# Substitutions in a minibinder against a MOSC domain-containing protein

A phenylalanine set between two prolines in a loop is the most distinctive residue of the site examined here, on a MOSC domain-containing protein from Chloroflexota. The designed partner is a 92-residue minibinder that meets this site with two helices. All structures and binding effects described below come from computation, not experiment.

Target sequence: MPEGTVVLIYISPARGEPTVGVDQVHVIPGKGIQGDRYFSEQGKDGEGYRPDRQLTLIESEAIDAIRQEDSIPIFPADTRRNIITRGIRLNDLVGCDFFIGKIRVHGIRLCEPCNYLASRTHPQIITSMADRGGLRAEILSDGTISINDIITIAD

Starting binder: QAVRARIAALREEFDFLKAQADRELSPQERRFFEYQQRSLVARLKSILKSASALSEADFEFLKEMLEFFIKHSKGDTSAAREALEQIERLQQ

Here is the predicted structure of the unmutated complex.
């Protein structure tokens, strides 16, 4: 039962520009998603390791609910999260290791509602995305994440 | 397969945006609508990198989407026009 699926994958090549959909991404521990604007980003001044910028996920169910229940015209690419999931409760993965296909990741914390998105859409998106804005995760193994990969909880 | 899911996502969002074309929108709603159009075009151009996996019906859909945006956009349509020309070359 507790298996999820990767439905869509997005990267953000530049700040402020629309995200781009891709079939798969290469992920590297400590660096993030190849092609994403946070990839290989080390603080300009050598600021510490930022694992919470490596990977973001959001449930397609949450996006659908925001659109249907709160009448906010938001779609997956607008959320600026990397991995769109179905069939798994991401909030339950905070503090847990899990697999996306063969890639081990660690759930760090929930994503905050995005002020950037609020400024471009509806101010109520801040409230609408509370507790359903997605999950920030640390990448623990090198490899590929692809659309249709199965998401499973690690022991 | 992966490209099918991406095309399905485009169809769903395009159908929604097409239905909004004649609505009276606030300035903020209009800016978001234009952003979403730019986003769809960028994602369409990414799909064209997998052109060998696309059917003739896929190309006709993508052209329909691009033609809609060229007709209804109040912003820069150069990316959509470039994509339309690319599709037409791929179909030859």
């Amino acid at each position: 039962m507790p298996e999820g699926t990767v439905v869509l994958i997005y990267i953000s090549p530049a700040r402020g520009e629309p995200t781009v959909g891709v079939d798969q991404v290469h992920v590297i521990p400590g660096k993030g998603i190849q092609g994403d604007r946070y990839f290989s980003e080390q603080g300009k001044d050598g600021e510490g390791y930022r694992p919470d910028r490596q990977l973001t996920l959001i449930e397609s169910e949450a996006i659908d609910a925001i659109r249907q229940e709160d009448s906010i015209p938001i779609f997956p690419a607008d959320t600026r999260r990397n991995i769109i999931t179905r069939g798994i409760r991401l909030n339950d993965l905070v503090g847990c290791d899990f697999f996306i296909g063969k890639i081990r990741v660690h759930g760090i914390r929930l994503c905050e509602p995005c002020n950037y998105l609020a400024s471009r859409t509806h101010p109520q998106i801040i409230t609408s995305m509370a507790d359903r804005g997605g999950l920030r995760a640390e990448i623990l193994s090198d490899g590929t994440i692809s659309i249709n990969d199965i998401i499973t909880i690690a022991d | 397969q992966a490209v099918r899911a991406r095309i399905a996502a485009l169809r769903e969002e395009f159908d929604f945006l097409k239905a909004q074309a004649d609505r009276e929108l606030s300035p903020q709603e209009r800016r978001f609508f234009e952003y979403q159009q730019r986003s769809l075009v960028a994602r369409l151009k990414s799909i064209l990198k997998s052109a060998s996996a696309l059917s003739e019906a896929d190309f006709e859909f993508l052209k329909e989407m691009l033609e809609f945006f060229i007709k209804h956009s109040k912003g820069d349509t150069s990316a959509a026009r470039e994509a339309l020309e690319q599709i037409e070359r791929l179909q030859q």

The binder's first helix runs past the target's D23, I147, L8 and that phenylalanine, F75. Its second helix crosses the target's T121, R120, D78 and P18. Each round makes substitutions in the best design so far, the incumbent, and is judged against it.

## Round 1: R to Q at position 6 and R to Y at position 43

The binder's R6 forms a salt bridge with the target's D23, hydrogen-bonds to the backbone of G21, and packs against V22 and I147. The binder's R43 rests on the target's A77. Replacing both is expected to reduce affinity greatly, and the starting design stays. No reliable bound structure emerges. Glutamine cannot keep the salt bridge and tyrosine adds a rigid ring, but their effects cannot be separated.

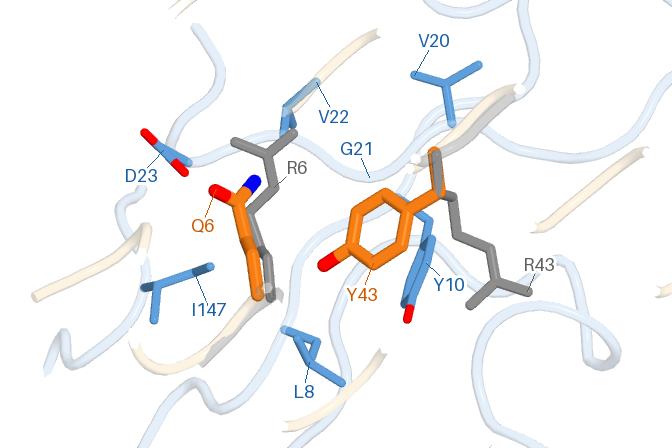
R to Q at position 6 and R to Y at position 43, laid onto the earlier pose near target D23, G21 and Y10, with old side chains gray, new ones orange and target residues blue. Throughout, dashed lines are the polar contacts of just the one model drawn; a bond that most other predictions lack is treated as absent in the text.

## Round 2: R to W at position 43

This time only the binder residue touching target A77 changes. The variant is a far poorer predicted binder and is dropped. Its placement on the target is uncertain, perhaps because a broad indole cannot bend aside as arginine can.

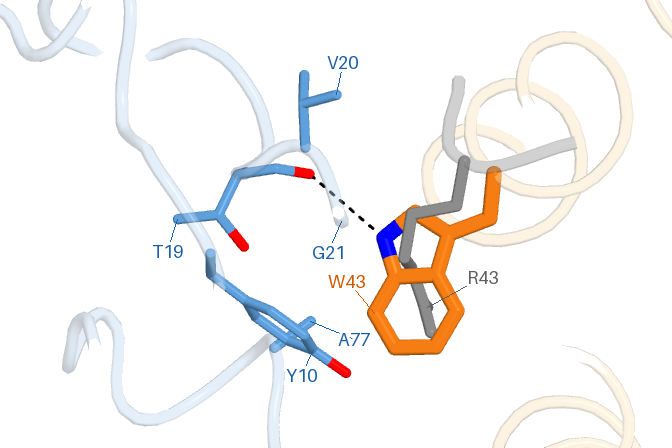
R to W at position 43, with target Y10, V20 and A77.

## Round 3: R to F at position 6 and Q to H at position 28

Binder R6, the partner of target D23, changes together with Q28, which lies against target T121 and hydrogen-bonds to its backbone. Predicted affinity falls sharply, leaving the incumbent in place. No dependable pose is found. Polar contacts on both helices are put at risk, and this round alone cannot apportion the loss.

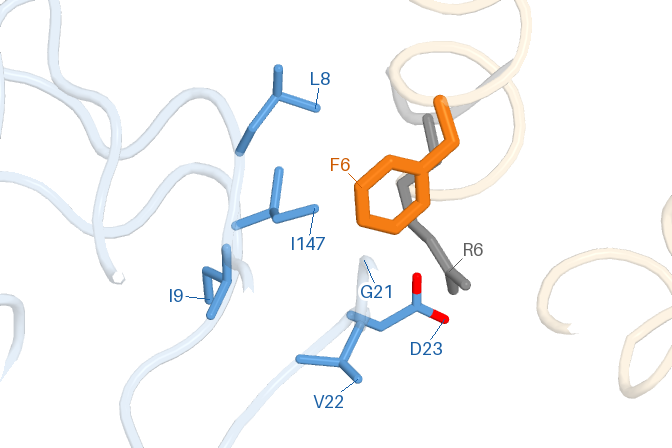
R to F at position 6, with target G21, V22, D23 and I147.

## Round 4: A to V at position 2 and Y to Q at position 35

The binder's A2 sits against target D23 and I147, while Y35 packs against target P18 and R120 and hydrogen-bonds to R80. The pair is expected to reduce affinity severely and is not kept. The complex cannot be modelled with confidence. Valine may crowd a close contact, or glutamine may fail to replace the ring's packing surface.

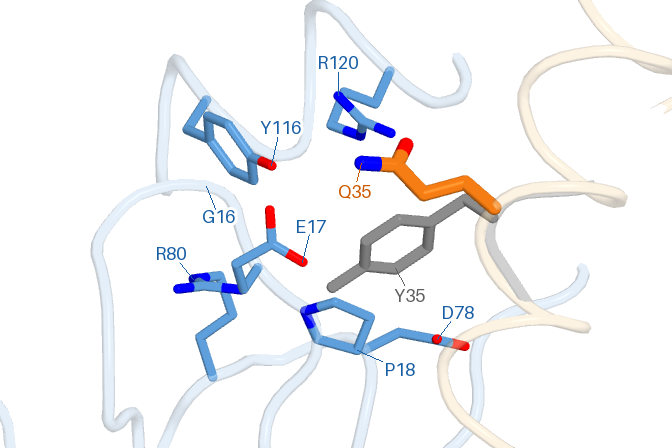
Y to Q at position 35, laid onto the earlier pose near target P18, R80 and R120.

## Round 5: A to V at position 9

Binder A9 touches only the target's L8. Valine here gives a much poorer predicted binder, so alanine stays. V9 still contacts L8, while binder Q28 loses its hydrogen bond to target T121 and binder F32 gains target L117. These shifts hardly explain so large a loss, although a branched side chain could displace the helix and is less favorable to helical structure than alanine.

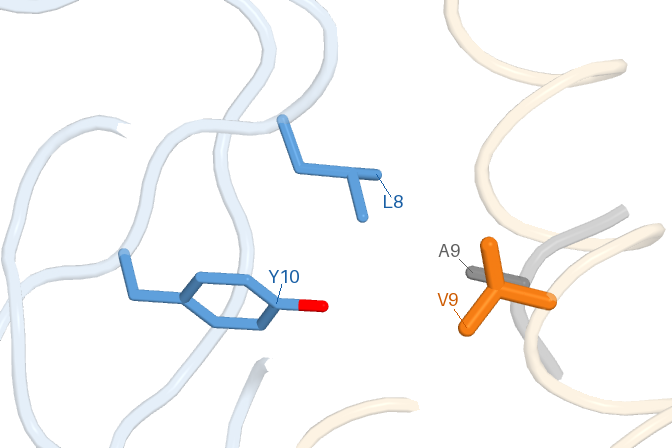
A to V at position 9, with target L8 and Y10.

## Round 6: F to W at position 16

The binder's F16 lies against target P73 and F75. With tryptophan, predicted affinity is essentially unchanged, and the incumbent is retained. W16 touches the same two residues, with some reshuffling of contacts nearby. This patch appears to accept either ring without rewarding the larger one.

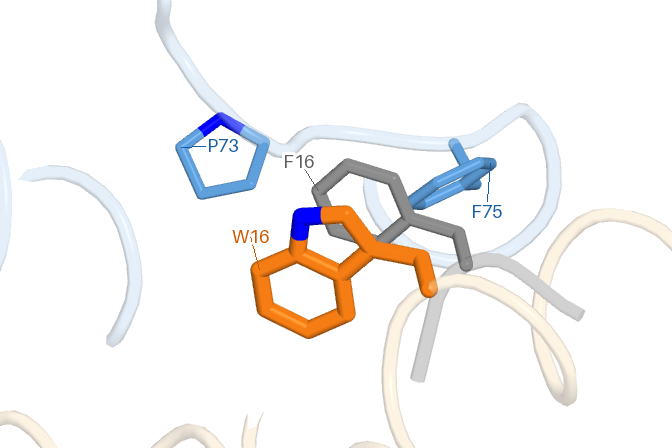
F to W at position 16, with target P73 and F75.

## Round 7: R to F at position 6

Binder R6, with its bonds to target D23 and G21, is now replaced alone. The substitution is expected to reduce affinity and is set aside. F6 packs against target L8, G21, V22 and I147 but forms neither bond, so hydrophobic contact seems an inadequate replacement. The loss is smaller than in round 3, suggesting that histidine at position 28 added to the cost there.

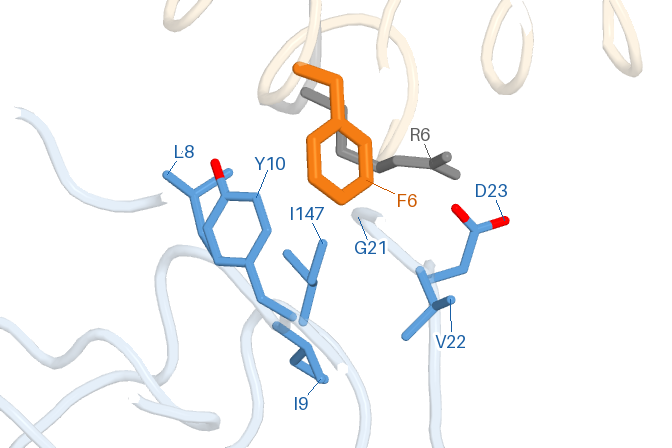
R to F at position 6, with target L8, G21, V22, D23 and I147.

## Round 8: E to R at positions 12 and 13

Binder E12 forms a salt bridge with target R67. Binder E13 touches target F75 and lies near the similarly charged D78. Reversing both charges yields a far poorer predicted binder, which is discarded. There is no trustworthy pose to inspect, but repulsion between R12 and target R67 could outweigh any attraction between R13 and target D78.

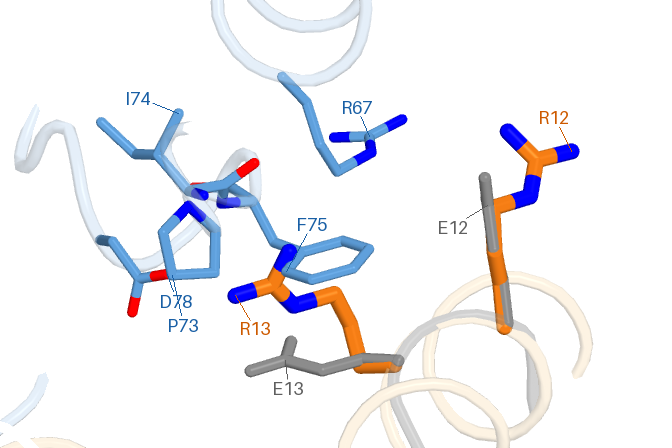
E to R at positions 12 and 13, laid onto the earlier pose near target R67, F75 and D78.

## Round 9: R to K at position 6 and E to Y at position 13

These substitutions alter the binder residues facing target D23 and F75, respectively. Together they are expected to reduce affinity drastically, and the starting design remains the incumbent. The binding geometry is unresolved. Lysine keeps the charge but lacks arginine's spread of hydrogen-bond donors, while tyrosine may be too bulky; either could be responsible.

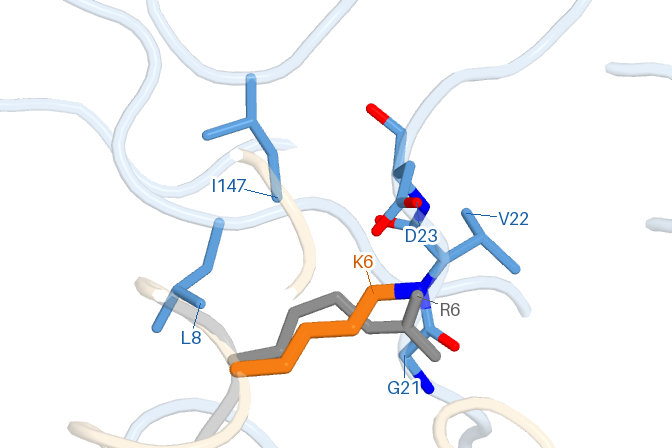
R to K at position 6, laid onto the earlier pose near target G21, D23 and I147.

## Round 10: F to L at position 32

The binder's F32 contacts target P73, D78, R120 and T121. Leucine makes a better predicted binder, which becomes the incumbent. L32 keeps P73 and T121, gives up D78 and R120, and reaches H122. Binder R31 now hydrogen-bonds to the backbone of target R120, and binder Y35 gains target L117. The smaller hydrophobic side chain probably lets the second helix settle more comfortably.

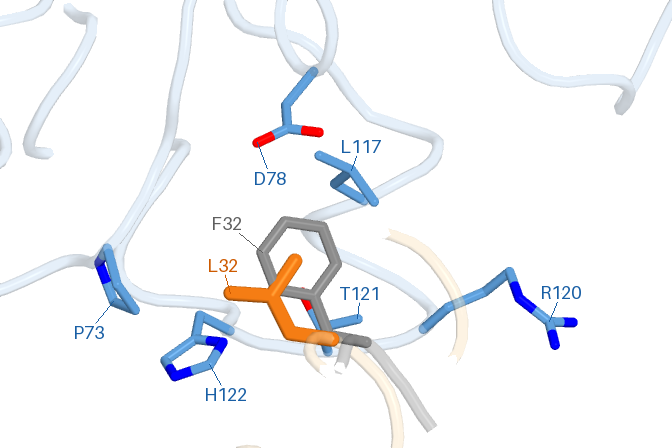
F to L at position 32, with target P73, R120, T121 and H122.

## Round 11: E to L at position 13

In the new incumbent, binder E13 rests against target F75. Leucine is expected to enhance affinity and is carried forward alongside L32. The contact partner stays the same, so the gain likely reflects chemistry: a nonpolar side chain suits an aromatic ring better than a carboxylate does, particularly with the acidic target D78 in the vicinity.

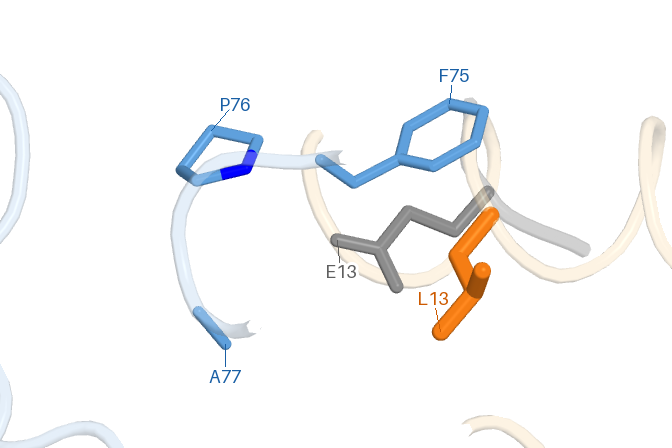
E to L at position 13, with target F75, P76 and A77.

## Round 12: Q to M at position 37

Binder Q37 has no persistent contact with the target. Methionine leaves predicted affinity about where it was and is not adopted. M37 makes no lasting contact either, consistent with a position outside the interface. Binder R38 gains a hydrogen bond to the backbone of target G16, while binder Y35 loses target P18.

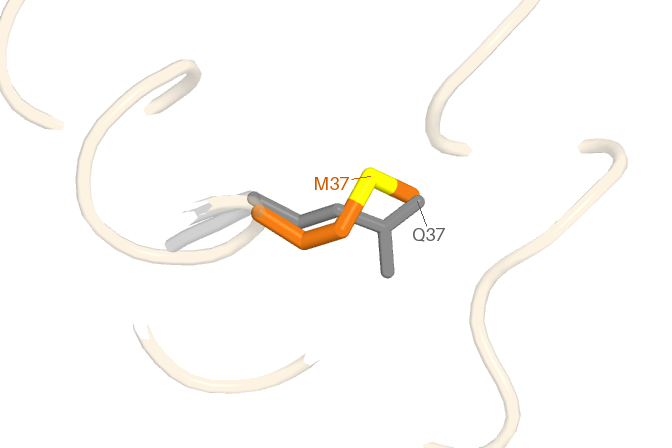
Q to M at position 37, with no target residue close enough to be drawn.

## Round 13: E to R at position 12

Binder E12 now touches target F75 as well as pairing with R67. Arginine is expected to reduce affinity steeply, so glutamate is kept. No convincing complex is obtained. A positive charge facing target R67 is the likely problem, and it may also account for round 8.

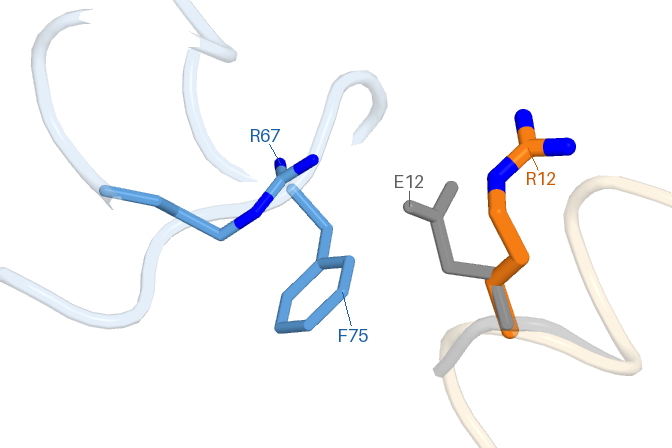
E to R at position 12, laid onto the earlier pose near target R67 and F75.

## Round 14: F to W at position 16 and S to R at position 46

Binder F16 covers target P73 and F75, and S46 hydrogen-bonds to the backbone of target G21. The double variant is a much poorer predicted binder and goes no further. It has no well-defined pose. Because W16 was tolerated in round 6, suspicion falls on the long, charged R46, though that earlier test used a different background.

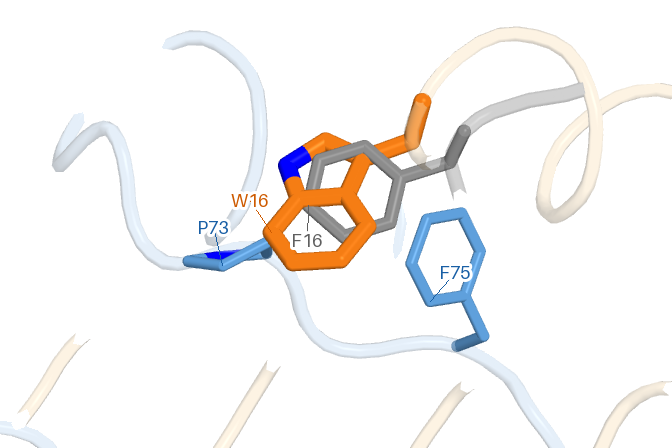
F to W at position 16, with target P73 and F75.

## Round 15: R to Q at position 43 and S to Q at position 46

Binder R43 by now packs against target Y10, V20 and A77, while S46 bonds to the target's G21 backbone. The two glutamines are expected to enhance affinity, and both enter the incumbent. Q43 only grazes target Y10, T19 and A77, and Q46 trades the hydrogen bond for packing against target V20 and V22. Neutral, flexible side chains may fit this loop better, but neither substitution can be credited alone. Binder E12 also loses its salt bridge to target R67, suggesting that this bond is dispensable.

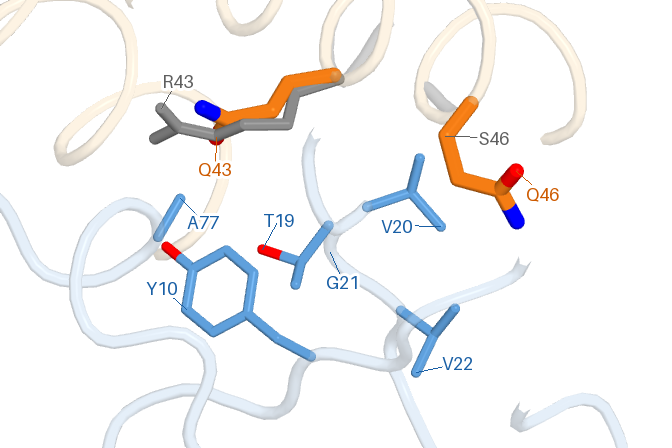
R to Q at position 43 and S to Q at position 46, with target Y10, V20, V22 and A77.

## Round 16: Q to K at position 36

Binder Q36 hydrogen-bonds to target D78 and to the backbone of P73. Lysine produces a poorer predicted binder, and glutamine stays. K36 keeps the backbone bond and forms a salt bridge with D78, and binder E12 regains target R67. However, binder R31 loses its hydrogen bond to target R120, and binder Q28 leaves target T121. The new charge pairs apparently fail to repay the disturbance along the second helix.

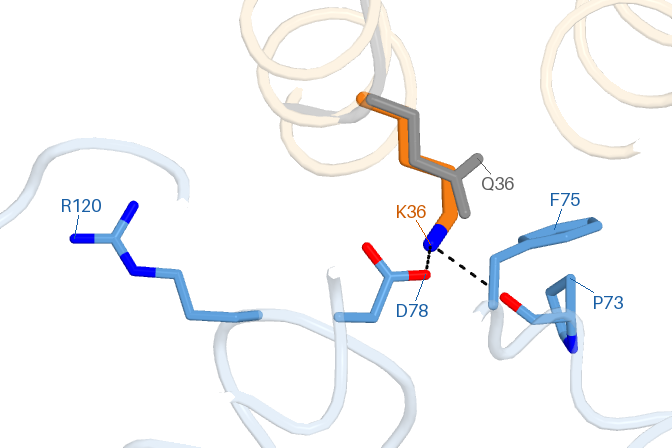
Q to K at position 36, with target P73, D78 and R120.

## The resulting design

The best design is that of round 15, a far better predicted binder than the start, with a confidently modelled interface. It carries E to L at position 13, F to L at position 32, R to Q at position 43 and S to Q at position 46.

Final binder: QAVRARIAALRELFDFLKAQADRELSPQERRLFEYQQRSLVAQLKQILKSASALSEADFEFLKEMLEFFIKHSKGDTSAAREALEQIERLQQ

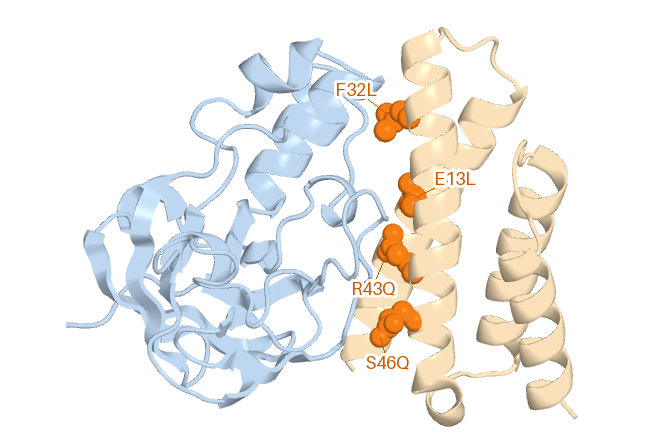
The whole final complex, with the target pale blue, the binder pale orange and side chains that differ from the start as orange spheres.

## What this target wants

On the binder's first helix, the predictions favor arginine at position 6 to engage target D23 and G21, and a small alanine at position 9 against target L8. Around target F75 they favor leucine at position 13 and an aromatic ring at position 16.

On the second helix, they favor leucine at position 32 against target P73, T121 and H122, and neutral glutamine at position 36 beside target D78. Glutamines at positions 43 and 46 are favored as a pair along the loop containing target V20. Binder Y35, R31 and R38 also support the modelled interface, through target R80, R120 and E17 respectively, although none is tested alone.

The predictions argue against valine at position 9, arginine at position 12, lysine at position 36, a large ring at position 43 and, less certainly, arginine at position 46. Across this site, well-fitting side chains of moderate size appear more useful than added bulk or extra salt bridges.